# Design review: a minibinder for a DUF721 protein

The target is a DUF721 domain-containing protein from the Bacteroidota/Chlorobiota group, possibly just one domain of it. Its site follows a helix with exposed hydrophobic side chains and extends to a neighbouring region rich in lysine.

Target sequence: MVLIDFRKHAKKQTTLHDEIGDLIGAIKKQKKERFDFWYLAVGEKIGKIAAPTFKKHGVLYVTVVNPVSRFELTRMKQEILEKVNGILDENKKLKDIIFK

The starting binder had 67 residues and three helices, with the first and third facing the target.

Starting sequence: SLLEDEEDLELFRLLQRIIRILRRRQRNNPRIRRVYRRAIRLLRRFRETGNPDDAYKIVDIVVELLQ

The two are predicted to dock like this:
């Protein structure tokens, strides 16, 4: 019987990274996906100039890169809201979108 | 103020699982204990404010610890 390779056995020890890695990955995935609905609804062009920052009490707050675009998107608010709500599950539908 | 969004609740639950692991490991490691105590304060603040930035800060300090 050949000698046991202790280098491989030492590398199998459970580390803090081994215990937590999947949880960190799940959080990063959830962060990345949390606002996917926005980009699906408005597309890449609007998505480059307007990004959601947070949601509170059914209101989505969206930061816009410049005041002209903010005014234009605000005028389109109802159309955008309808597109977004068309993607969202019933229990996640927005009451309003605020461009800031 | 309270965590009402399903995404925020899911994030809170995932962070609780991380904190339970840190709680077990902090007893024998002062570096882990410092991160654990900071993570608890950030999680409490996240629960109270609903601001996910505090939750993501926990991830940042835990990732730094894992180096």
């Amino acid at each position: 019987m050949v000698l046991i390779d202790f280098r491989k056995h030492a590398k199998k020890q459970t580390t803090l990274h081994d215990e937590i890695g999947d949880l960190i990955g799940a959080i990063k995935k959830q962060k990345k996906e949390r606002f996917d609905f926005w980009y699906l609804a408005v597309g890449e062009k609007i998505g480059k100039i307007a990004a959601p920052t947070f949601k509170k009490h059914g209101v989505l707050y969206v930061t816009v890169v410049n005041p002209v675009s903010r005014f234009e998107l605000t005028r389109m608010k109802q159309e955008i809201l309808e597109k977004v709500n068309g993607i969202l599950d019933e229990n996640k539908k927005l009451k309003d979108i605020i461009f800031k | 103020s309270l965590l009402e969004d399903e995404e925020d609740l899911e994030l809170f639950r995932l962070l609780q699982r991380i904190i339970r692991i840190l709680r077990r490991r902090q007893r024998n490691n002062p570096r882990i204990r410092r991160v654990y105590r900071r993570a608890i304060r950030l999680l409490r603040r996240f629960r109270e404010t609903g601001n996910p930035d505090d939750a993501y800060k926990i991830v940042d300090i835990v990732v730094e610890l894992l180096q």

All structures and outcomes were computed, and none was confirmed by experiment. Each mutant was built on the running best and compared with it. Swaps and headings refer to binder residues, and target residues are identified as such.

## 1. Leu15 and Ile21

Predicted affinity was essentially unaltered with alanine in place of Leu15 and serine in place of Ile21. In the first helix, Ala15 only grazed target Ile27, where leucine had packed. Ser21 gave up target Ile20 but hydrogen-bonded to target Glu19, perhaps offsetting the lost packing. The starting design remained the running best.

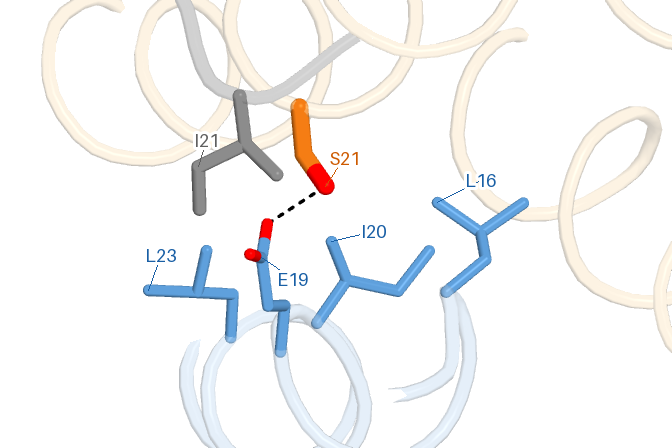
Serine in place of Ile21 near target Glu19 and Ile20, with the old side chain gray, the new one orange and target residues blue. Dashes in these pictures mark polar contacts in a single prediction; the text follows the consensus of the predictions, so the two can differ.

## 2. Ser1 and Glu6

With glutamine in place of Ser1 and histidine in place of Glu6, modelled binding strength seemed level with the running best. The terminal residue went from brushing target Lys56 to brushing target His57, and neither side chain at position 6 made steady contact. Neither swap was kept.

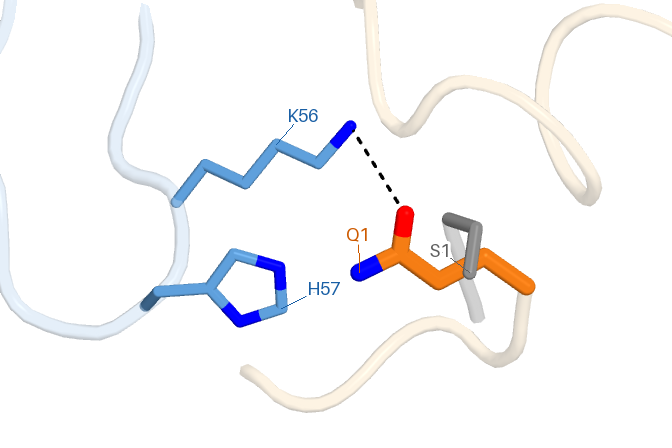
Glutamine in place of Ser1, beside target Lys56 and His57.

## 3. Arg25 and Ile32

Serine in place of Arg25, with valine in place of Ile32, was predicted to be binding-neutral and was not retained. Arg25 lost its salt bridge to target Glu19 and its packing against target Thr15 and Leu16. In the second helix, Val32 no longer reached target Leu16. This end of the interface apparently tolerated trimming.

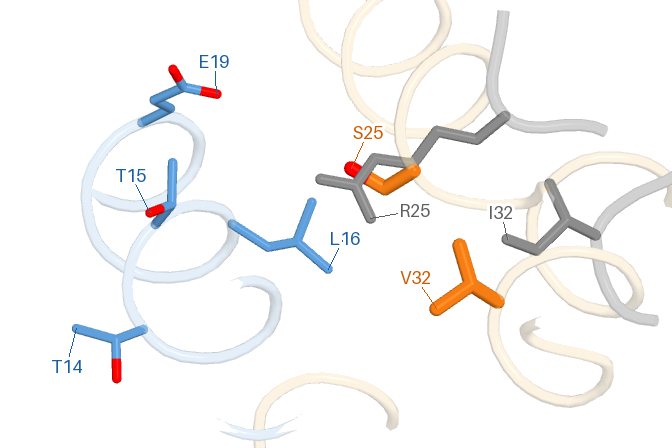
Serine in place of Arg25 and valine in place of Ile32, near target Thr15, Leu16 and Glu19.

## 4. Glu10 and Ile21

The mutant with arginine in place of Glu10 and alanine in place of Ile21 bound about the same in the model. Arg10 turned a glancing contact with target Gln30 into a hydrogen bond, while Ala21 kept target Glu19 but lost target Ile20. The changes may have cancelled, or both may have mattered little. The running best stood.

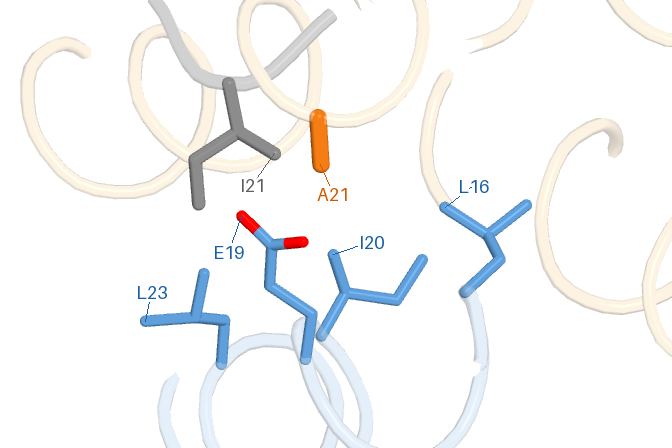
Alanine in place of Ile21, near target Glu19 and Ile20.

## 5. Leu14 and Ile19

Glutamine in place of Leu14, with valine in place of Ile19, was expected to come out level with the running best. Gln14 still lay against target Ile27, and its amide exchanged packing on target Ala26 for a hydrogen bond to target Gln30. Position 19 made no lasting contact either way. The pair was set aside.

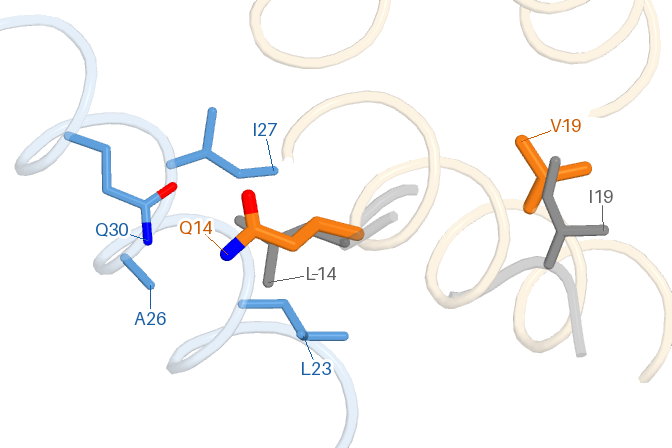
Glutamine in place of Leu14 and valine in place of Ile19, with target Ala26, Ile27 and Gln30.

## 6. Glu4 and Asp5

For glutamine in place of Glu4 and alanine in place of Asp5, computed affinity was about unchanged. Position 4, in the N-terminal loop, still only skimmed target His57. Ala5 lost the salt bridges to target Arg34 and Lys55, suggesting that they contributed little in this design. Neither swap was carried forward.

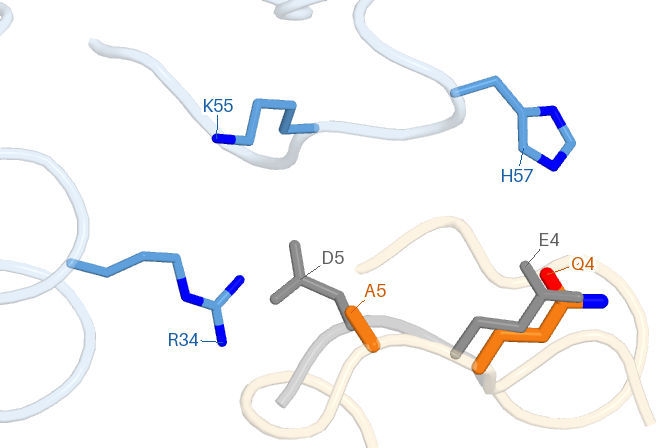
Glutamine in place of Glu4 and alanine in place of Asp5, near target Arg34, Lys55 and His57.

## 7. Arg25 and Leu66

With isoleucine in place of Arg25 and glutamine in place of Leu66, predicted binding strength matched the running best, which stayed. Ile25 could not pair with target Glu19 and scarcely reached target Leu16. Gln66, at the end of the third helix, kept target His17 but released Leu16. Again, loosening this end had little apparent cost.

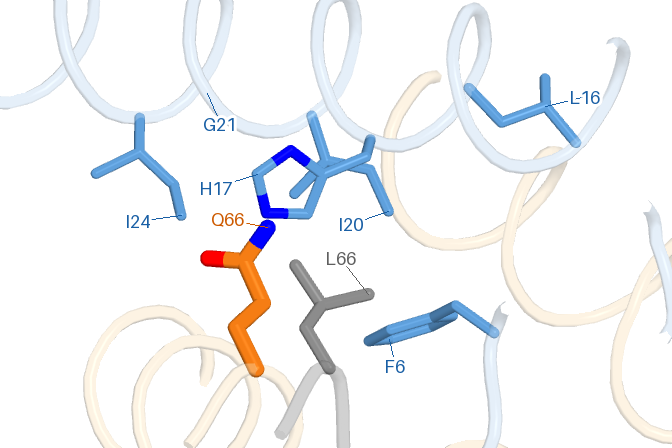
Glutamine in place of Leu66, near target Leu16, His17 and Ile20.

## 8. Glu7 and Val59

Glutamine in place of Glu7, with methionine in place of Val59, was neutral for modelled binding and was dropped. Uncharged Gln7 lost the salt bridge to target Lys92 but preserved a backbone hydrogen bond with target Gln30. The longer Met59 added target Lys28 to its packing against Ile24 and Ile27, possibly compensating.

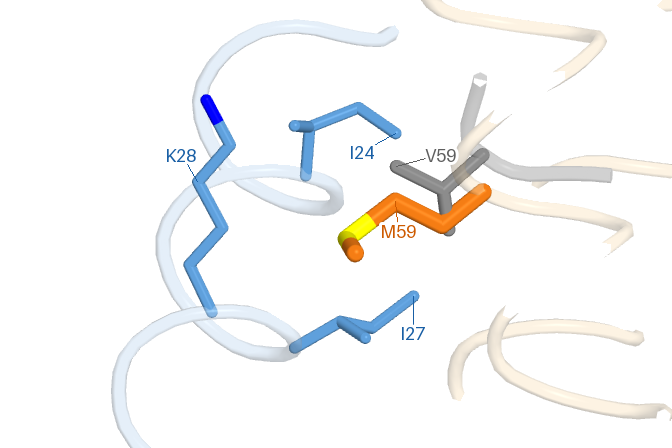
Methionine in place of Val59, beside target Ile24, Ile27 and Lys28.

## 9. Ile21 and Leu66

The mutant with asparagine in place of Ile21 and threonine in place of Leu66 was predicted to bind much as before. Asn21 hydrogen-bonded to target Glu19 while still touching target Ile20, and Thr66 retained target Leu16 and His17. Polar side chains evidently could serve here, but the running best stood.

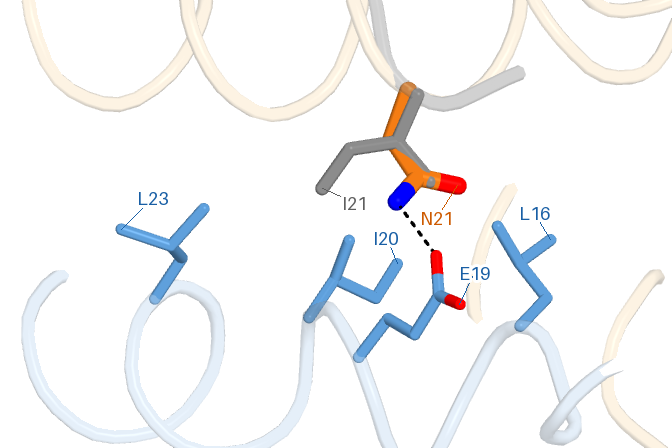
Asparagine in place of Ile21, near target Glu19 and Ile20.

## 10. Ile40 and Val59

Alanine in place of both Ile40 and Val59 was expected to finish level with the running best, and was not adopted. Position 40 had no steady target contact. Ala59 largely withdrew from target Ile24 and Ile27, while binder Tyr56 gained hydrogen bonds to target Gln30 and Arg34, which may have made up the difference.

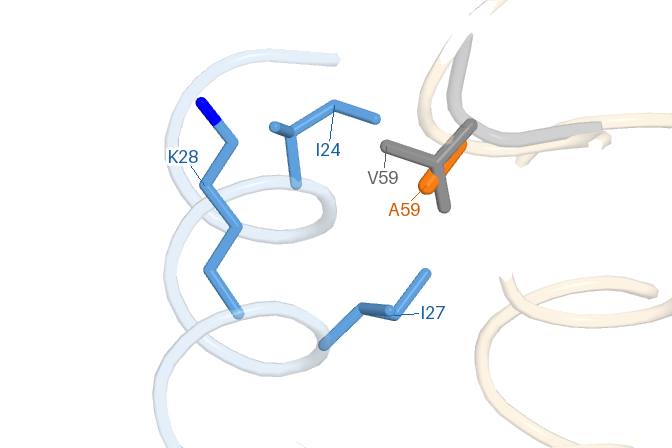
Alanine in place of Val59, facing target Ile24 and Ile27.

## 11. Glu7 and Tyr56

Predicted affinity improved with aspartate in place of Glu7 and phenylalanine in place of Tyr56. The shorter Asp7 kept the backbone hydrogen bond with target Gln30 and the salt bridge to target Lys92, but stopped packing against target Arg34. Phe56, lacking tyrosine's hydroxyl, still rested on target Ile27 and Lys31. These contacts did not explain the gain, and neither swap could be credited alone. This mutant became the running best.

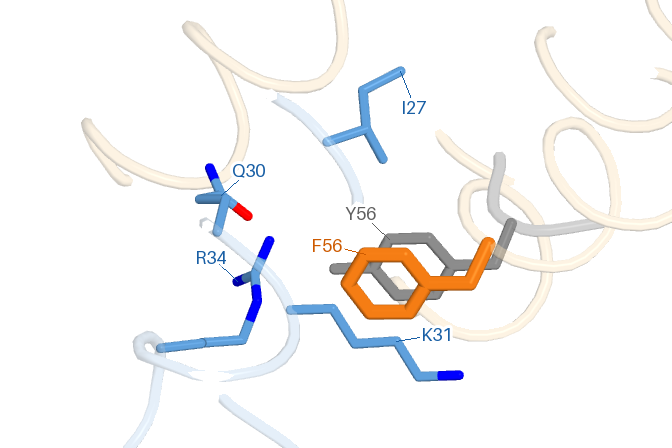
Phenylalanine in place of Tyr56, near target Ile27 and Lys31.

## 12. Glu4 and Glu6

With aspartate in place of Glu4 and proline in place of Glu6, modelled binding strength was higher than for the running best. Both glutamates had made only marginal contact. Asp4 now hydrogen-bonded to the side chain and backbone of target His57, and Pro6 packed against target Asn91 and Lys92. Proline often suits the start of a helix, and together the swaps may have steadied this end against the target. Both were carried into the new running best.

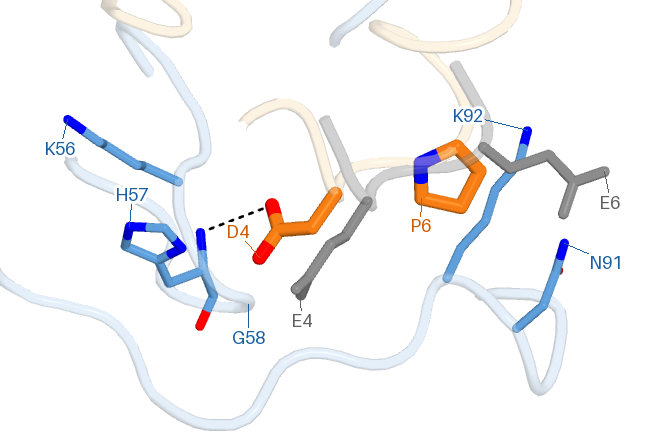
Aspartate in place of Glu4 and proline in place of Glu6, near target His57, Asn91 and Lys92.

## 13. Asp7 and Leu14

Asparagine in place of Asp7, with serine in place of Leu14, was a large loss for predicted binding and was rejected. Asp7 had by now been pairing with target Lys55 as well as Lys92, and neutral asparagine held neither. Ser14 lost target Ala26, and binder Asp4 lost a hydrogen bond to target His57. Removing the charge at position 7 had been tolerated in mutant 8, so it may have mattered more in this rearranged N-terminus, or the small serine may have been responsible.

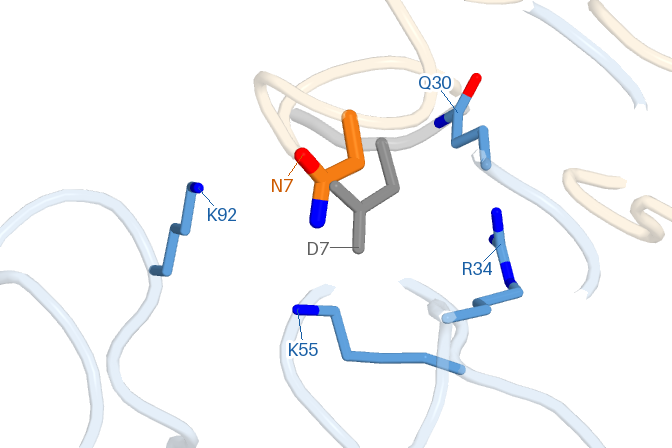
Asparagine in place of Asp7, near target Gln30, Lys55 and Lys92.

## 14. Asp7 and Ile21

The mutant with glutamate in place of Asp7 and alanine in place of Ile21 bound worse in the model and was discarded. Despite its charge, Glu7 bridged to neither target Lys55 nor Lys92, and binder Pro6 also slipped off Lys92. Ala21 lost target Ile20, as it had without evident penalty in mutant 4. That pointed tentatively to side-chain length at position 7.

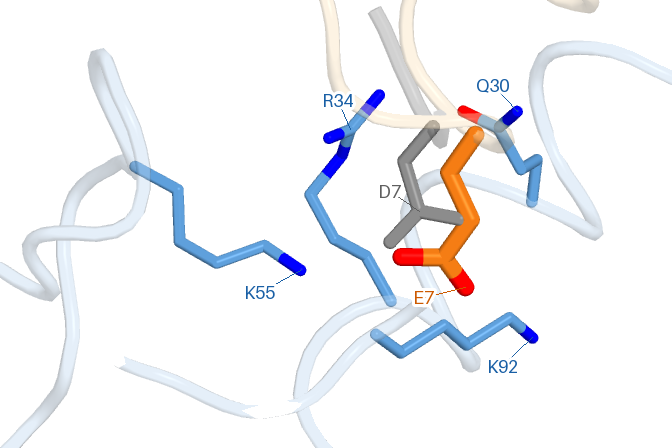
Glutamate in place of Asp7, near target Gln30, Lys55 and Lys92.

## 15. Asp4 and Asp5

Asparagine in place of Asp4, with lysine in place of Asp5, was expected to fall far behind the running best. Neither new residue held a steady contact, so the hydrogen bonds to target His57 and the salt bridge to target Lys55 disappeared. Binder Asp7 also lost Lys55. Making the loop positive beside target lysines plausibly drove it away. The swaps were not kept.

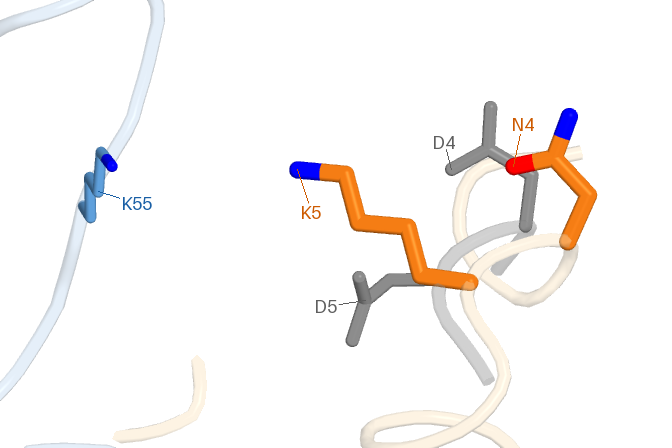
Asparagine in place of Asp4 and lysine in place of Asp5 near target Lys55, with the old binder laid onto the new pose.

## 16. Asp5 and Arg25

With tyrosine in place of Asp5 and serine in place of Arg25, computed affinity was badly compromised. Tyr5 left target Lys55 for packing and backbone hydrogen bonds at target His57 and Gly58, while binder Asp4 lost its hold on His57. Ser25 retained only target Leu16, losing Thr14, Thr15 and Glu19. Since Ser25 and Ala5 had each been tolerated in earlier mutants, the bulky ring displacing Asp4 was a plausible cause. The running best stayed.

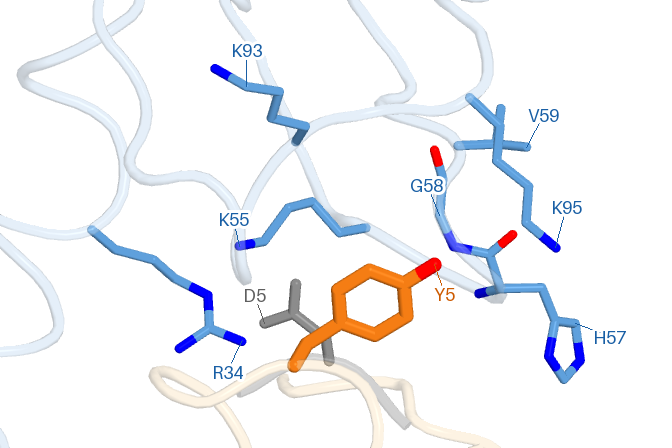
Tyrosine in place of Asp5, near target Lys55, His57 and Gly58.

## 17. Asp8 and Ile21

For serine in place of Asp8 and glutamine in place of Ile21, predicted binding strength was lower than for the running best. Ser8 lost the salt bridge to target Arg34, whereas Gln21 preserved packing against target Glu19 and Ile20. Binder Asp4 also released target His57, and binder Arg24 released target Glu19. Given the earlier tolerance at position 21, losing Asp8 seemed the likelier cause. Neither swap was retained.

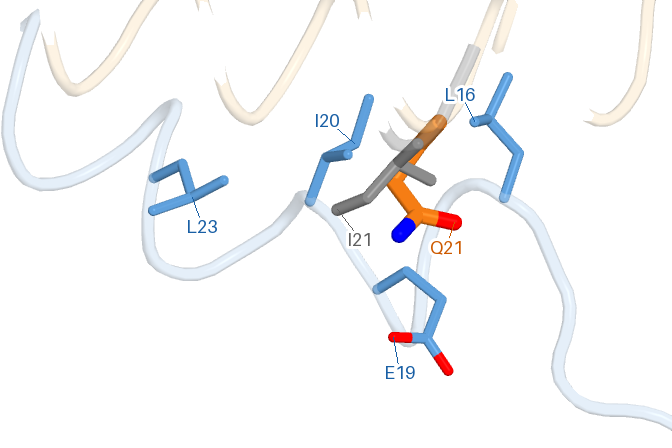
Glutamine in place of Ile21, near target Glu19 and Ile20.

## 18. Leu14 and Leu66

Phenylalanine in place of both Leu14 and Leu66 was predicted to be binding-neutral. Phe14 added target Leu23 to its contacts with Ala26 and Ile27, and Phe66 covered target Leu16, His17 and Ile20 as leucine had. The rings fitted without apparent benefit and were not adopted.

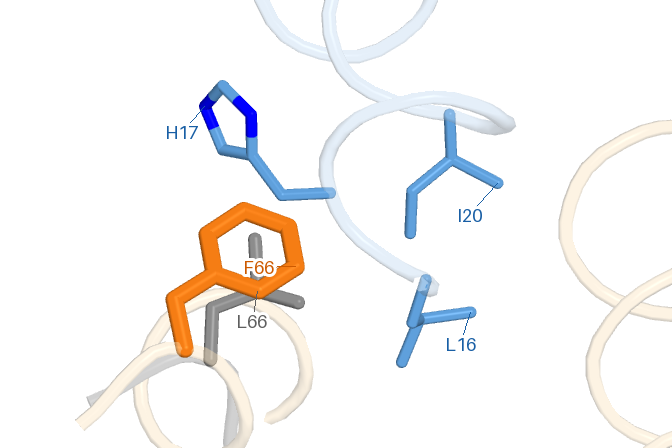
Phenylalanine in place of Leu66, beside target Leu16, His17 and Ile20.

## What the target wants

The best design overall was mutant 12, carrying Asp4, Pro6, Asp7 and Phe56. It was predicted to bind far better than the start, with a confidently modelled interface.

Final sequence: SLLDDPDDLELFRLLQRIIRILRRRQRNNPRIRRVYRRAIRLLRRFRETGNPDDAFKIVDIVVELLQ

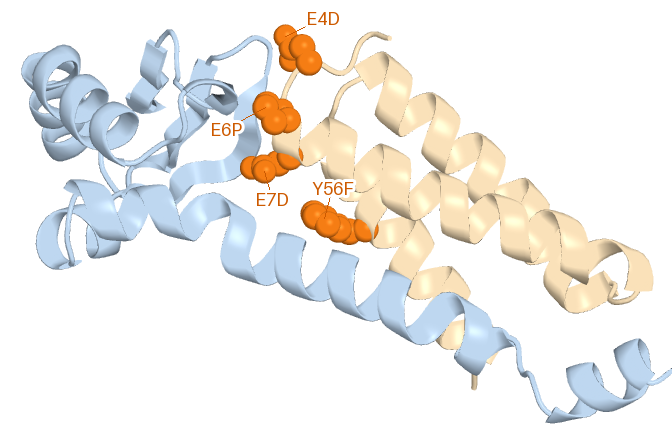
The final complex, with the target pale blue, the binder pale orange and side chains that differ from the start as orange spheres.

The predictions favored short acidic side chains at the binder's N-terminus: Asp4 at target His57, Asp5 at target Lys55, Asp7 at target Lys55 and Lys92, and Asp8 at target Arg34. Pro6 sat among them, against target Asn91 and Lys92. Because swaps came in pairs, these individual roles remained inferences.

Along the target helix, the favored design laid hydrophobic side chains, including Leu11, Leu14, Ile18, Phe56 and Val59, over target Leu23, Ile24 and Ile27. Binder positions 21, 25 and 66 accepted varied chemistry in the starting design, and extra bulk at 14 and 66 brought no predicted gain.

Once the N-terminal cluster had formed, the predictions favored leaving it intact. Mutants that neutralized its aspartates, lengthened Asp7, or put lysine or tyrosine at position 5 were all predicted to bind more weakly.